Antibody Fv recognition of the archaeal UPF0248 protein AKJ54_00065

The target was the archaeal UPF0248 protein AKJ54_00065, whose residues carry no prefix: MGPKDVLDKLKWHPDYEIDKAKVKIVHRGKTKSQRTIRGENILELGSGFMKIRRGNKTVKIPYHRVLKIENSKGVIWRKES

The starting binder was an Fv, its heavy (H:) and light (L:) chains each numbered sequentially: VH: QVQLQESGPGLVKPSETLSLTCTVSGFSSGNNAIHWVRQAPGKGLEWLGVINTLGIARYNTPFTSRLTISVDTSKNQFSLKLSSVTAADTAVYYCARRDFRPFDHWGQGTLVTVSS VL: EIVLTQSPDFQSVTPKEKVTITCRASQSVGGYFHWYQQKPDQSPKLLIKHIDILASGIPSRFSGSGSGTDFTLTINSLEAEDAATYYCQQTRQLPPTFGQGTKLEIK

Folding the sequences together gives this model.
């Protein structure tokens, strides 16, 4: 089960469970880093990417950059190394 | 494309059960959340409840004792039953899909009149 | 329950004028705020999602703005086909709620 499938289940939950998720990604650039996306900022789950709100901009994040998905109860998905 | 269509009887007698079906097609995944909204003639929009394809349902508080929403995933059908109806339940009934948060697709609506 | 109050309830407008409709929420709804257009005898149609994002196929004369509890729908240069009732919606929490509606008519 990939990160899209996990996020999709949270998206369709009646209680807006996706809002309670945090999505950790690798930040690409000259300095490798990790960034956390709050589930409430996810606007679309596409076939190969998700769209997120970042400030007043919309950004596409490919699913292969997702490292971890968690909520208040713990980690619900983690990329295998 | 995503399509939703409500069906059911247009006339229901007071104290009986109103029963509607929403048939859904054109989805790119097997998951959905379908909302039910009604609109009394000349009035605004009133949310009734929601159900997803896993059968998890939530109801608006005034309706918790009379309303049942269900899903038959083999037929892509979502059903609504409202018991003990009165004239106050006369309305156009819509089903709508929530894609994330907004209701981006609506059925055409079906008028249900509660009358003797 | 989050109550949404629209203003005005009704407005009669001349084509090509700028129209502004406001919606106030009883508590902050963040970006979980949307606008719908409903023409007579039709179902509602998503117009603007997440405060300011136009839904697919919606003309650019429509725009949305606001934050927190105060939101605005703007129609720049009203067209005749824009005569309709407009509803705001919050989806911050269950139950999702709608404003009471703003009816626009053409003079």
């Amino acid at each position: 089960m990939g990160p899209k499938d996990v996020l999709d289940k949270l998206k369709w939950h009646p209680d807006y469970e996706i809002d309670k998720a945090k999505v950790k990604i690798v930040h690409r650039g000259k300095t490798k880093s990790q960034r956390t996306i709050r589930g409430e900022n996810i606007l679309e789950l596409g076939s190969g990417f998700m769209k997120i709100r970042r400030g007043n901009k919309t950004v596409k994040i490919p699913y292969h950059r997702v490292l971890k998905i968690e909520n208040s109860k713990g980690v619900i998905w983690r990329k295998e190394s | 494309q995503v399509q939703l269509q409500e069906s059911g009887p247009g006339l229901v007698k007071p104290s009986e059960t109103l029963s509607l079906t929403c048939t859904v097609s054109g989805f790119s995944s097997g998951n959905n959340a379908i909302h039910w909204v009604r609109q009394a003639p000349g009035k605004g929009l009133e949310w009734l409840g929601v159900i997803n394809t896993l059968g998890i349902a939530r109801y608006n508080t005034p309706f918790t004792s009379r309303l049942t929403i269900s899903v038959d995933t083999s037929k892509n059908q979502f059903s609504l039953k409202l018991s003990s109806v009165t004239a106050a339940d006369t309305a156009v009934y819509y089903c709508a899909r929530r894609d994330f948060r907004p209701f981006d697709h609506w059925g055409q609506g079906t008028l249900v009149t509660v009358s003797s | 329950e989050i109550v949404l109050t629209q203003s005005p309830d009704f407005q009669s407008v001349t084509p090509k004028e700028k129209v502004t409709i406001t919606c106030r929420a009883s508590q902050s709804v963040g970006g979980y705020f949307h606008w719908y257009q409903q023409k007579p005898d039709q179902s509602p149609k998503l117009l603007i999602k997440h405060i300011d994002i136009l839904a697919s196929g919606i003309p650019s004369r429509f725009s949305g703005s606001g934050s927190g509890t105060d939101f605005t729908l703007t129609i720049n240069s009203l067209e005749a086909e824009d005569a309709a009732t407009y509803y705001c919606q919050q989806t911050r929490q269950l139950p999702p709620t709608f404003g009471q509606g703003t009816k626009l008519e053409i003079k």

Every structure and outcome described here was predicted by a model, and none was measured in an experiment.

In the first round, H:I56Y/L:P96Y rendered the binder less potent in predicted binding, and the starting design remained the incumbent. In CDR-H2, H:I56 had rested against target loop residues H13 and P14, whereas the tyrosine met only P14. In CDR-L3, L:Y96 merely grazed Y16, as the proline had, and L:L94 lost its contact with Y16. The larger rings may have fitted this loop poorly, although their effects were not separated.

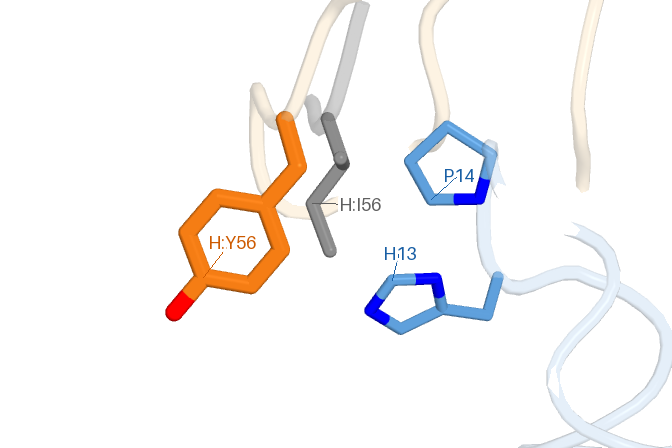
H:I56Y beside H13 and P14, with the old side chain in gray, the new one in orange and target residues in blue. Throughout, dashed lines are the polar contacts of just the one model drawn; the description keeps to bonds found in a majority of the models.

H:N32D/H:N52G was predicted to be strongly unfavorable for binding and was dropped. In CDR-H2, H:N52 had hydrogen-bonded to the W12 backbone and leaned on P14, while H:N32 in CDR-H1 had only brushed W12. The variant could not be placed reliably on the target, so its contacts were unknown. Loss of the H:N52 amide was a plausible cause, but the new negative charge could also have contributed.

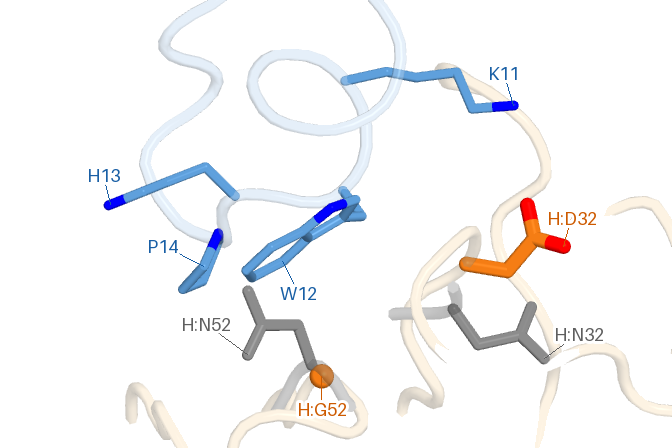
H:N32D/H:N52G with target residues K11, W12, H13 and P14.

The H:R58K/H:F100Y variant was set against the incumbent, and its predicted binding was inferior. The CDR-H2 lysine preserved the salt bridge to D15 and also lay against P14 and D15. In CDR-H3, tyrosine gave up the phenylalanine's contacts with E44 and L45 but hydrogen-bonded to D19 and the backbone of G39 and I42. With several interactions gained, the contacts did not readily explain the decline. Neither mutation was kept.

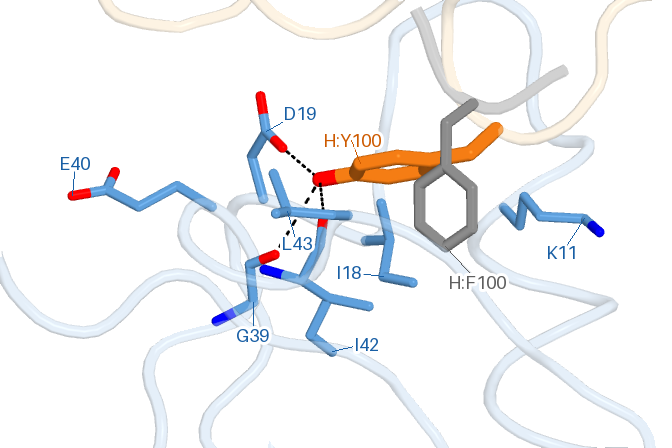
H:F100Y among target residues K11, I18, D19, G39, I42 and L43.

H:A33I/H:F100L rendered the binder more potent in predicted binding, and the variant became the incumbent. In CDR-H1, isoleucine met W12 as alanine had, but with more nonpolar surface to offer the indole ring. H:L100 retained the contacts with K11, I18, I42, L43 and E44, losing only L45. Nearby, H:R98 exchanged a backbone hydrogen bond to K11 for one to P14. A better hydrophobic fit at either mutated site could have accounted for the gain.

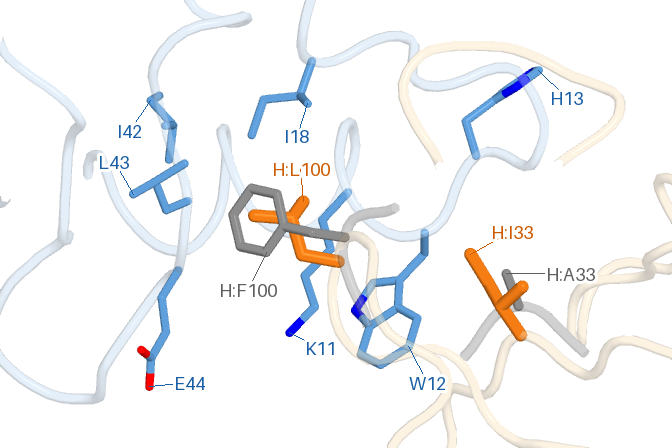
H:A33I/H:F100L with target residues K11, W12, I18, I42, L43 and E44.

L:Y32K/L:L94K was computed to be favorable for binding, and both mutations were carried forward. In CDR-L1, lysine kept the tyrosine's hydrogen bond to the E40 backbone, but lost the bond to the I42 backbone and the packing against E40. In CDR-L3, L:K94 replaced a contact with Y16 by a salt bridge to D15. Extra positive charge may have suited this acidic surface, but the round did not establish that either lysine was needed.

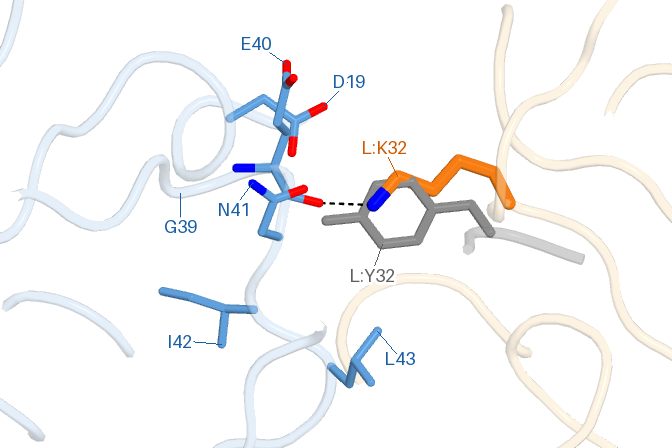
L:Y32K near target residues D19, G39, E40 and I42.

When the H:I33R/H:R98G variant was set against the incumbent, its modelled binding was inferior, and it was discarded. H:R98 in CDR-H3 had bonded to the H13 backbone and lain against Y16, whereas glycine scarcely reached the target. H:R33 took on similar duties, bonding to the K11 and H13 backbone and contacting W12 and Y16, though it lost the isoleucine's contact with P14. An arginine supplied from CDR-H1 apparently could not replace the original arrangement, and glycine may also have loosened CDR-H3.

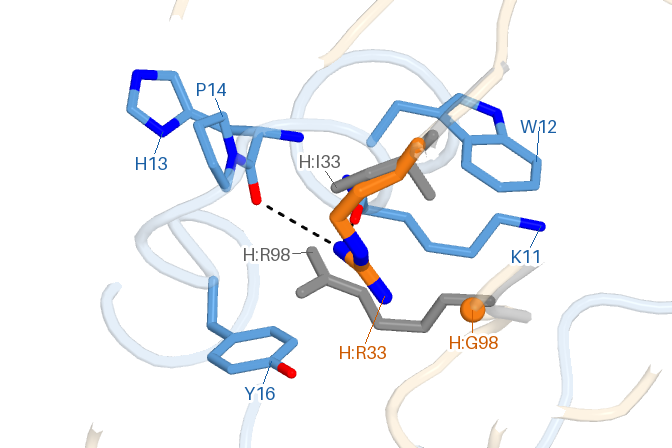
H:I33R/H:R98G with target residues K11, W12, H13, P14 and Y16.

L:G31I/L:K32A made the binder more potent in predicted binding and gave a new incumbent. L:G31 had made no steady contact, but isoleucine reached from CDR-L1 to E40, N41, L43 and R53. Alanine surrendered the lysine's bond to the E40 backbone. Elsewhere, H:R101 gained a bond to the G39 backbone, while H:L100 lost I42 and E44. The new packing across target helix and strand residues seemed the likeliest benefit, although the mutations were only tested together.

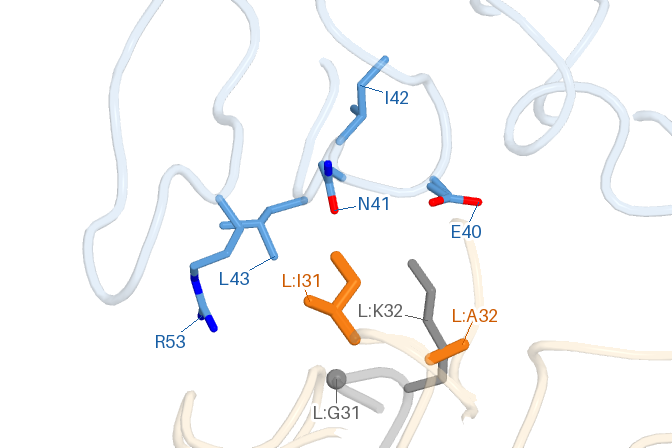
L:G31I/L:K32A beside target residues E40, N41, L43 and R53.

H:V50W/H:N52L was unfavorable for binding in the prediction, and the incumbent stood. In CDR-H2, tryptophan contacted D15 and Y16, where valine had met P14. Leucine lay against W12 and P14 but could not reproduce the asparagine's hydrogen bond to the W12 backbone. H:R98 also lost its bonds to the K11 and H13 backbone. Added hydrophobic bulk appeared to be a poor exchange for polar recognition of this main chain.

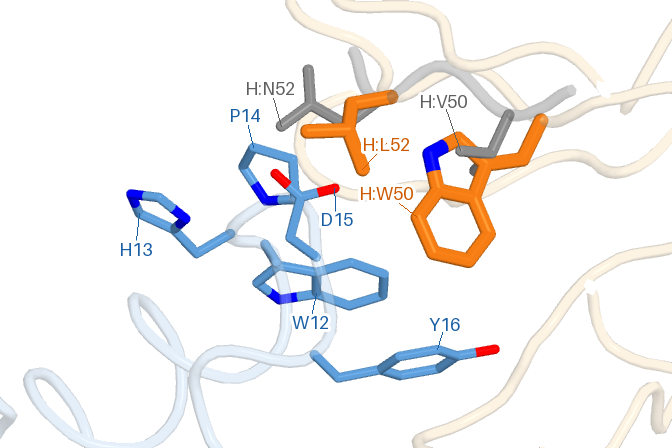
H:V50W/H:N52L with target residues W12, P14, D15 and Y16.

The H:N31R/H:I33L variant was compared with the incumbent, and its predicted binding was indistinguishable, so it was not adopted. Arginine rested against W12 just as asparagine had. Leucine kept the isoleucine's contact with W12 and added P14, while H:R98 lost its bond to the K11 backbone. These CDR-H1 positions seemed tolerant of some change in side-chain shape around the indole.

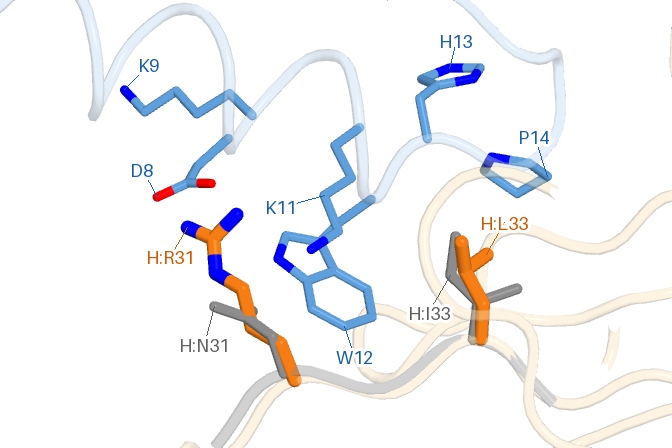
H:N31R/H:I33L near target residues D8, K11, W12 and P14.

H:N32M/H:R101N rendered the binder far less potent in predicted binding and was rejected. Methionine, like H:N32, only skimmed W12. In CDR-H3, however, H:R101 had formed a salt bridge with D19, contacted Y16 and hydrogen-bonded to the backbone of G39, E40 and I42. The short, neutral asparagine hardly reached D19, and backbone bonds from H:N52 and H:R98 also disappeared. Loss of the arginine's network was the more probable cause, since a guanidinium group can pair with a carboxylate while donating to neighboring carbonyls.

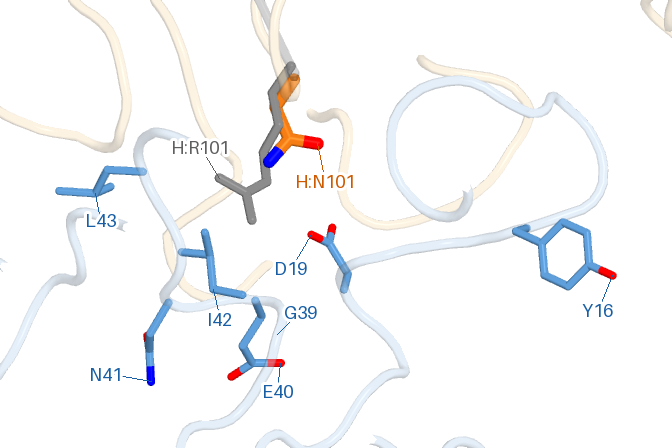
H:R101N among target residues Y16, D19, G39, E40 and I42.

H:N52Y/L:D52Y was predicted to be unfavorable for binding and was not retained. H:Y52 touched W12 and P14 but lacked the asparagine's backbone hydrogen bond. In CDR-L2, L:Y52 lay against R53, with which the aspartate had formed a salt bridge. H:R101 also lost its bond to the E40 backbone. Each mutation traded a specific polar interaction for simple packing, and either could have been responsible.

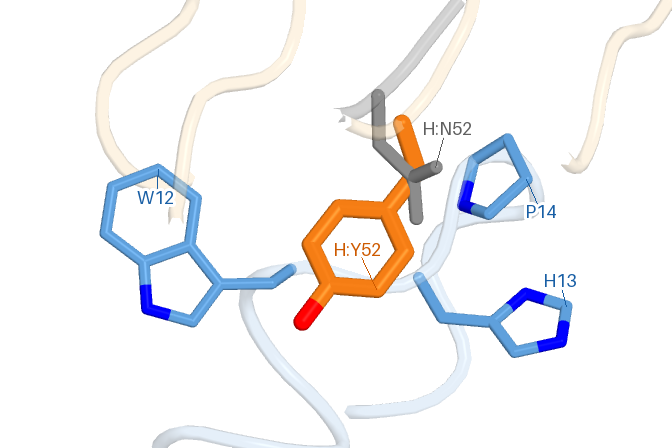
H:N52Y beside target residues W12, H13 and P14.

Set against the incumbent, the H:I33M/H:R58S variant was indistinguishable in computed binding and did not replace it. The flexible methionine extended the W12 contact to H13 and P14. Serine offered D15 a hydrogen bond in place of the arginine's salt bridge and packing, and both CDR-H3 arginines lost some contact with Y16. Either gains offset losses, or the H:R58 salt bridge contributed little.

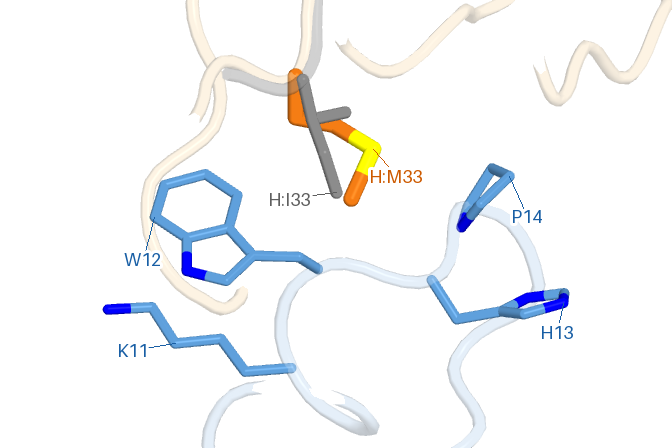
H:I33M with target residues K11, W12, H13 and P14.

H:N31F/H:L100R left the binder neither more nor less potent in predicted binding, and the incumbent was kept. Phenylalanine preserved the contact with W12. H:R100 lay against K11, I18 and L43 as leucine had, and added a salt bridge to D19 and bonds to the G39 and I42 backbone. These additions brought no evident net benefit, perhaps because H:R101 already engaged the same partners.

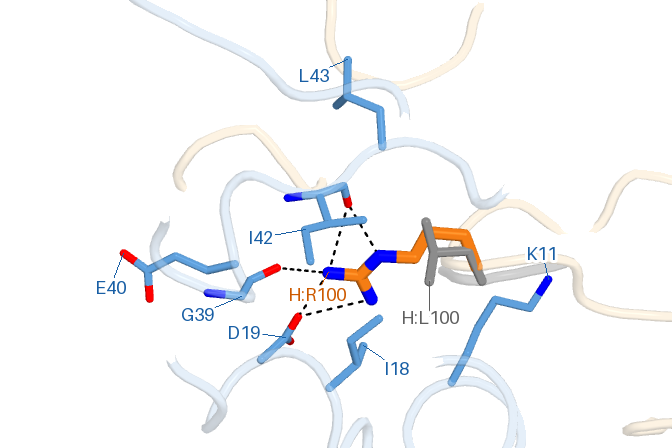
H:L100R among target residues K11, I18, D19, G39, I42 and L43.

H:H35Y/L:K94D was modelled as neutral for binding and was not carried forward. In CDR-H1, tyrosine hydrogen-bonded to Y16, which histidine had only grazed. L:D94 also bonded to Y16, but placed a negative charge near D15, the lysine's former salt-bridge partner. The new hydrogen bonds may have compensated for the repulsion, or charge at this position may have mattered little.

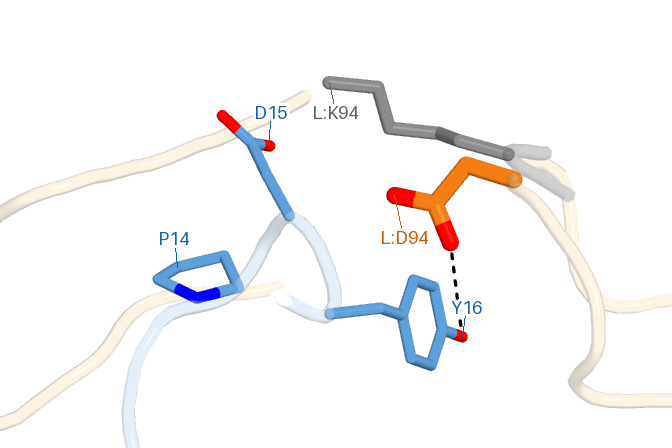
L:K94D beside target residues P14, D15 and Y16.

The H:I33L/H:R101F variant was set against the incumbent, and its predicted binding was far inferior, so it was discarded. H:L33 again met W12 and P14. Phenylalanine lay against I18 and D19 but could supply neither the arginine's salt bridge nor its backbone hydrogen bonds, and H:N52 again lost its bond to W12. Because H:I33L had been tolerated in an earlier pairing, the result pointed to H:R101, for which neither an amide nor an aromatic ring appeared to substitute.

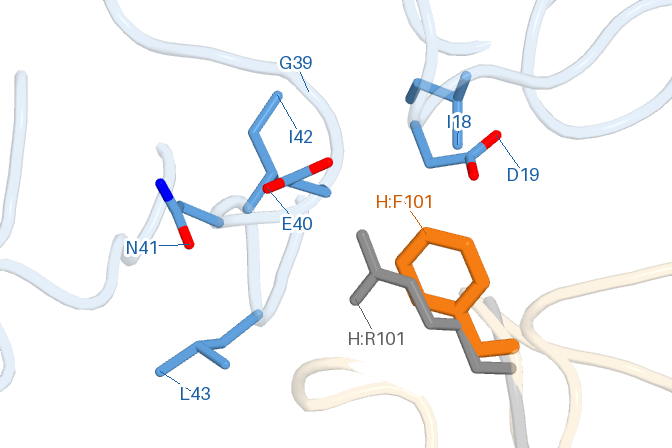
H:R101F with target residues I18, D19, G39, E40 and I42.

H:I56V/L:R92S rendered the binder neither more nor less potent in the prediction, leaving the incumbent in place. The smaller valine maintained the isoleucine's contact with P14. In CDR-L3, serine lost the arginine's salt bridge to E40 and found no steady partner. That ion pair seemed dispensable, as is common where water competes for charged groups.

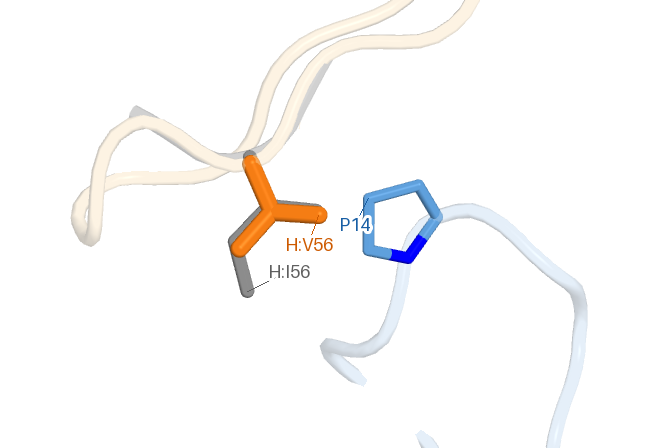
H:I56V beside target residue P14.

H:D99N/H:L100I was predicted to be neutral for binding and was not adopted. In CDR-H3, asparagine replaced the salt bridge to K11 with a hydrogen bond. Isoleucine kept the leucine's contact with K11, lost I18 and L43, and reached E44. A neutral polar partner apparently sufficed for K11 in this pairing, and the exact packing of the adjacent side chain seemed adaptable.

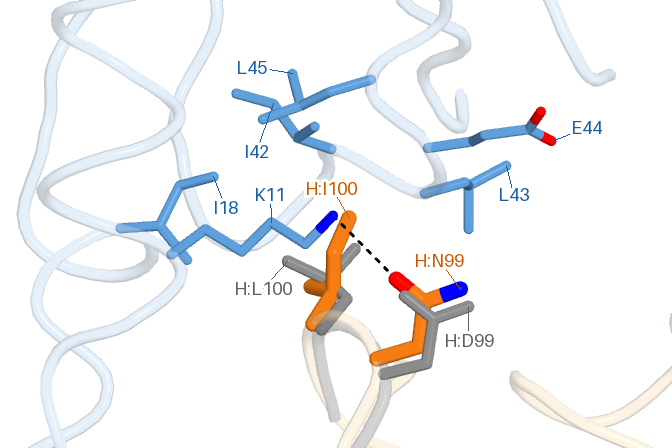
H:D99N/H:L100I with target residues K11, I18, L43 and E44.

The best design overall came from the seventh round and differed from the start by H:A33I/H:F100L/L:G31I/L:Y32A/L:L94K. Its predicted binding was far better than that of the starting Fv, and its interface was modelled with confidence.

Its sequence was: VH: QVQLQESGPGLVKPSETLSLTCTVSGFSSGNNIIHWVRQAPGKGLEWLGVINTLGIARYNTPFTSRLTISVDTSKNQFSLKLSSVTAADTAVYYCARRDLRPFDHWGQGTLVTVSS VL: EIVLTQSPDFQSVTPKEKVTITCRASQSVGIAFHWYQQKPDQSPKLLIKHIDILASGIPSRFSGSGSGTDFTLTINSLEAEDAATYYCQQTRQKPPTFGQGTKLEIK

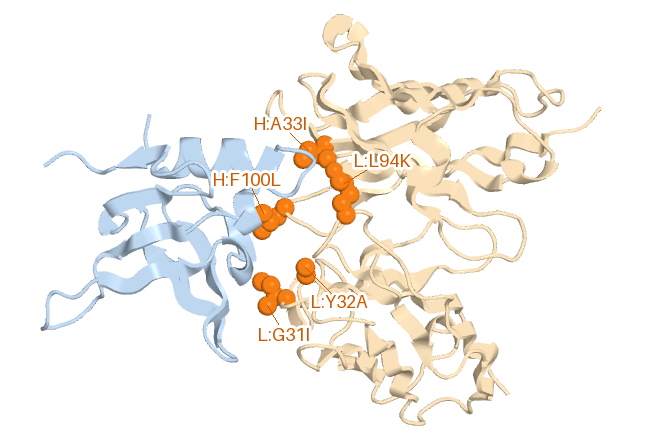
The whole final complex, with the target in pale blue, the binder in pale orange and side chains that differ from the start as orange spheres.

Above all, the predictions favored polar side chains that engaged the target's backbone. H:R101 joined D19 to the main chain of G39, E40 and I42, H:N52 bonded to that of W12, and H:R98 to that of K11, H13 and P14. Every variant lacking one of these residues fared worse, although each also carried a second mutation. Around them, the favored designs placed aliphatic side chains: H:I33 against W12, H:L100 against K11, I18 and L43, and L:I31, beside a small L:A32, against E40, N41, L43 and R53.

The predictions allowed latitude at H:N31 and H:L100, accepted leucine or methionine for H:I33, and tolerated loss of the salt bridge from H:R58, H:D99, L:R92 or L:K94 in the pairings tried. They argued against replacing either CDR-H3 arginine, giving up the H:N52 amide, or bringing large aromatic rings into CDR-H2 opposite the P14 loop.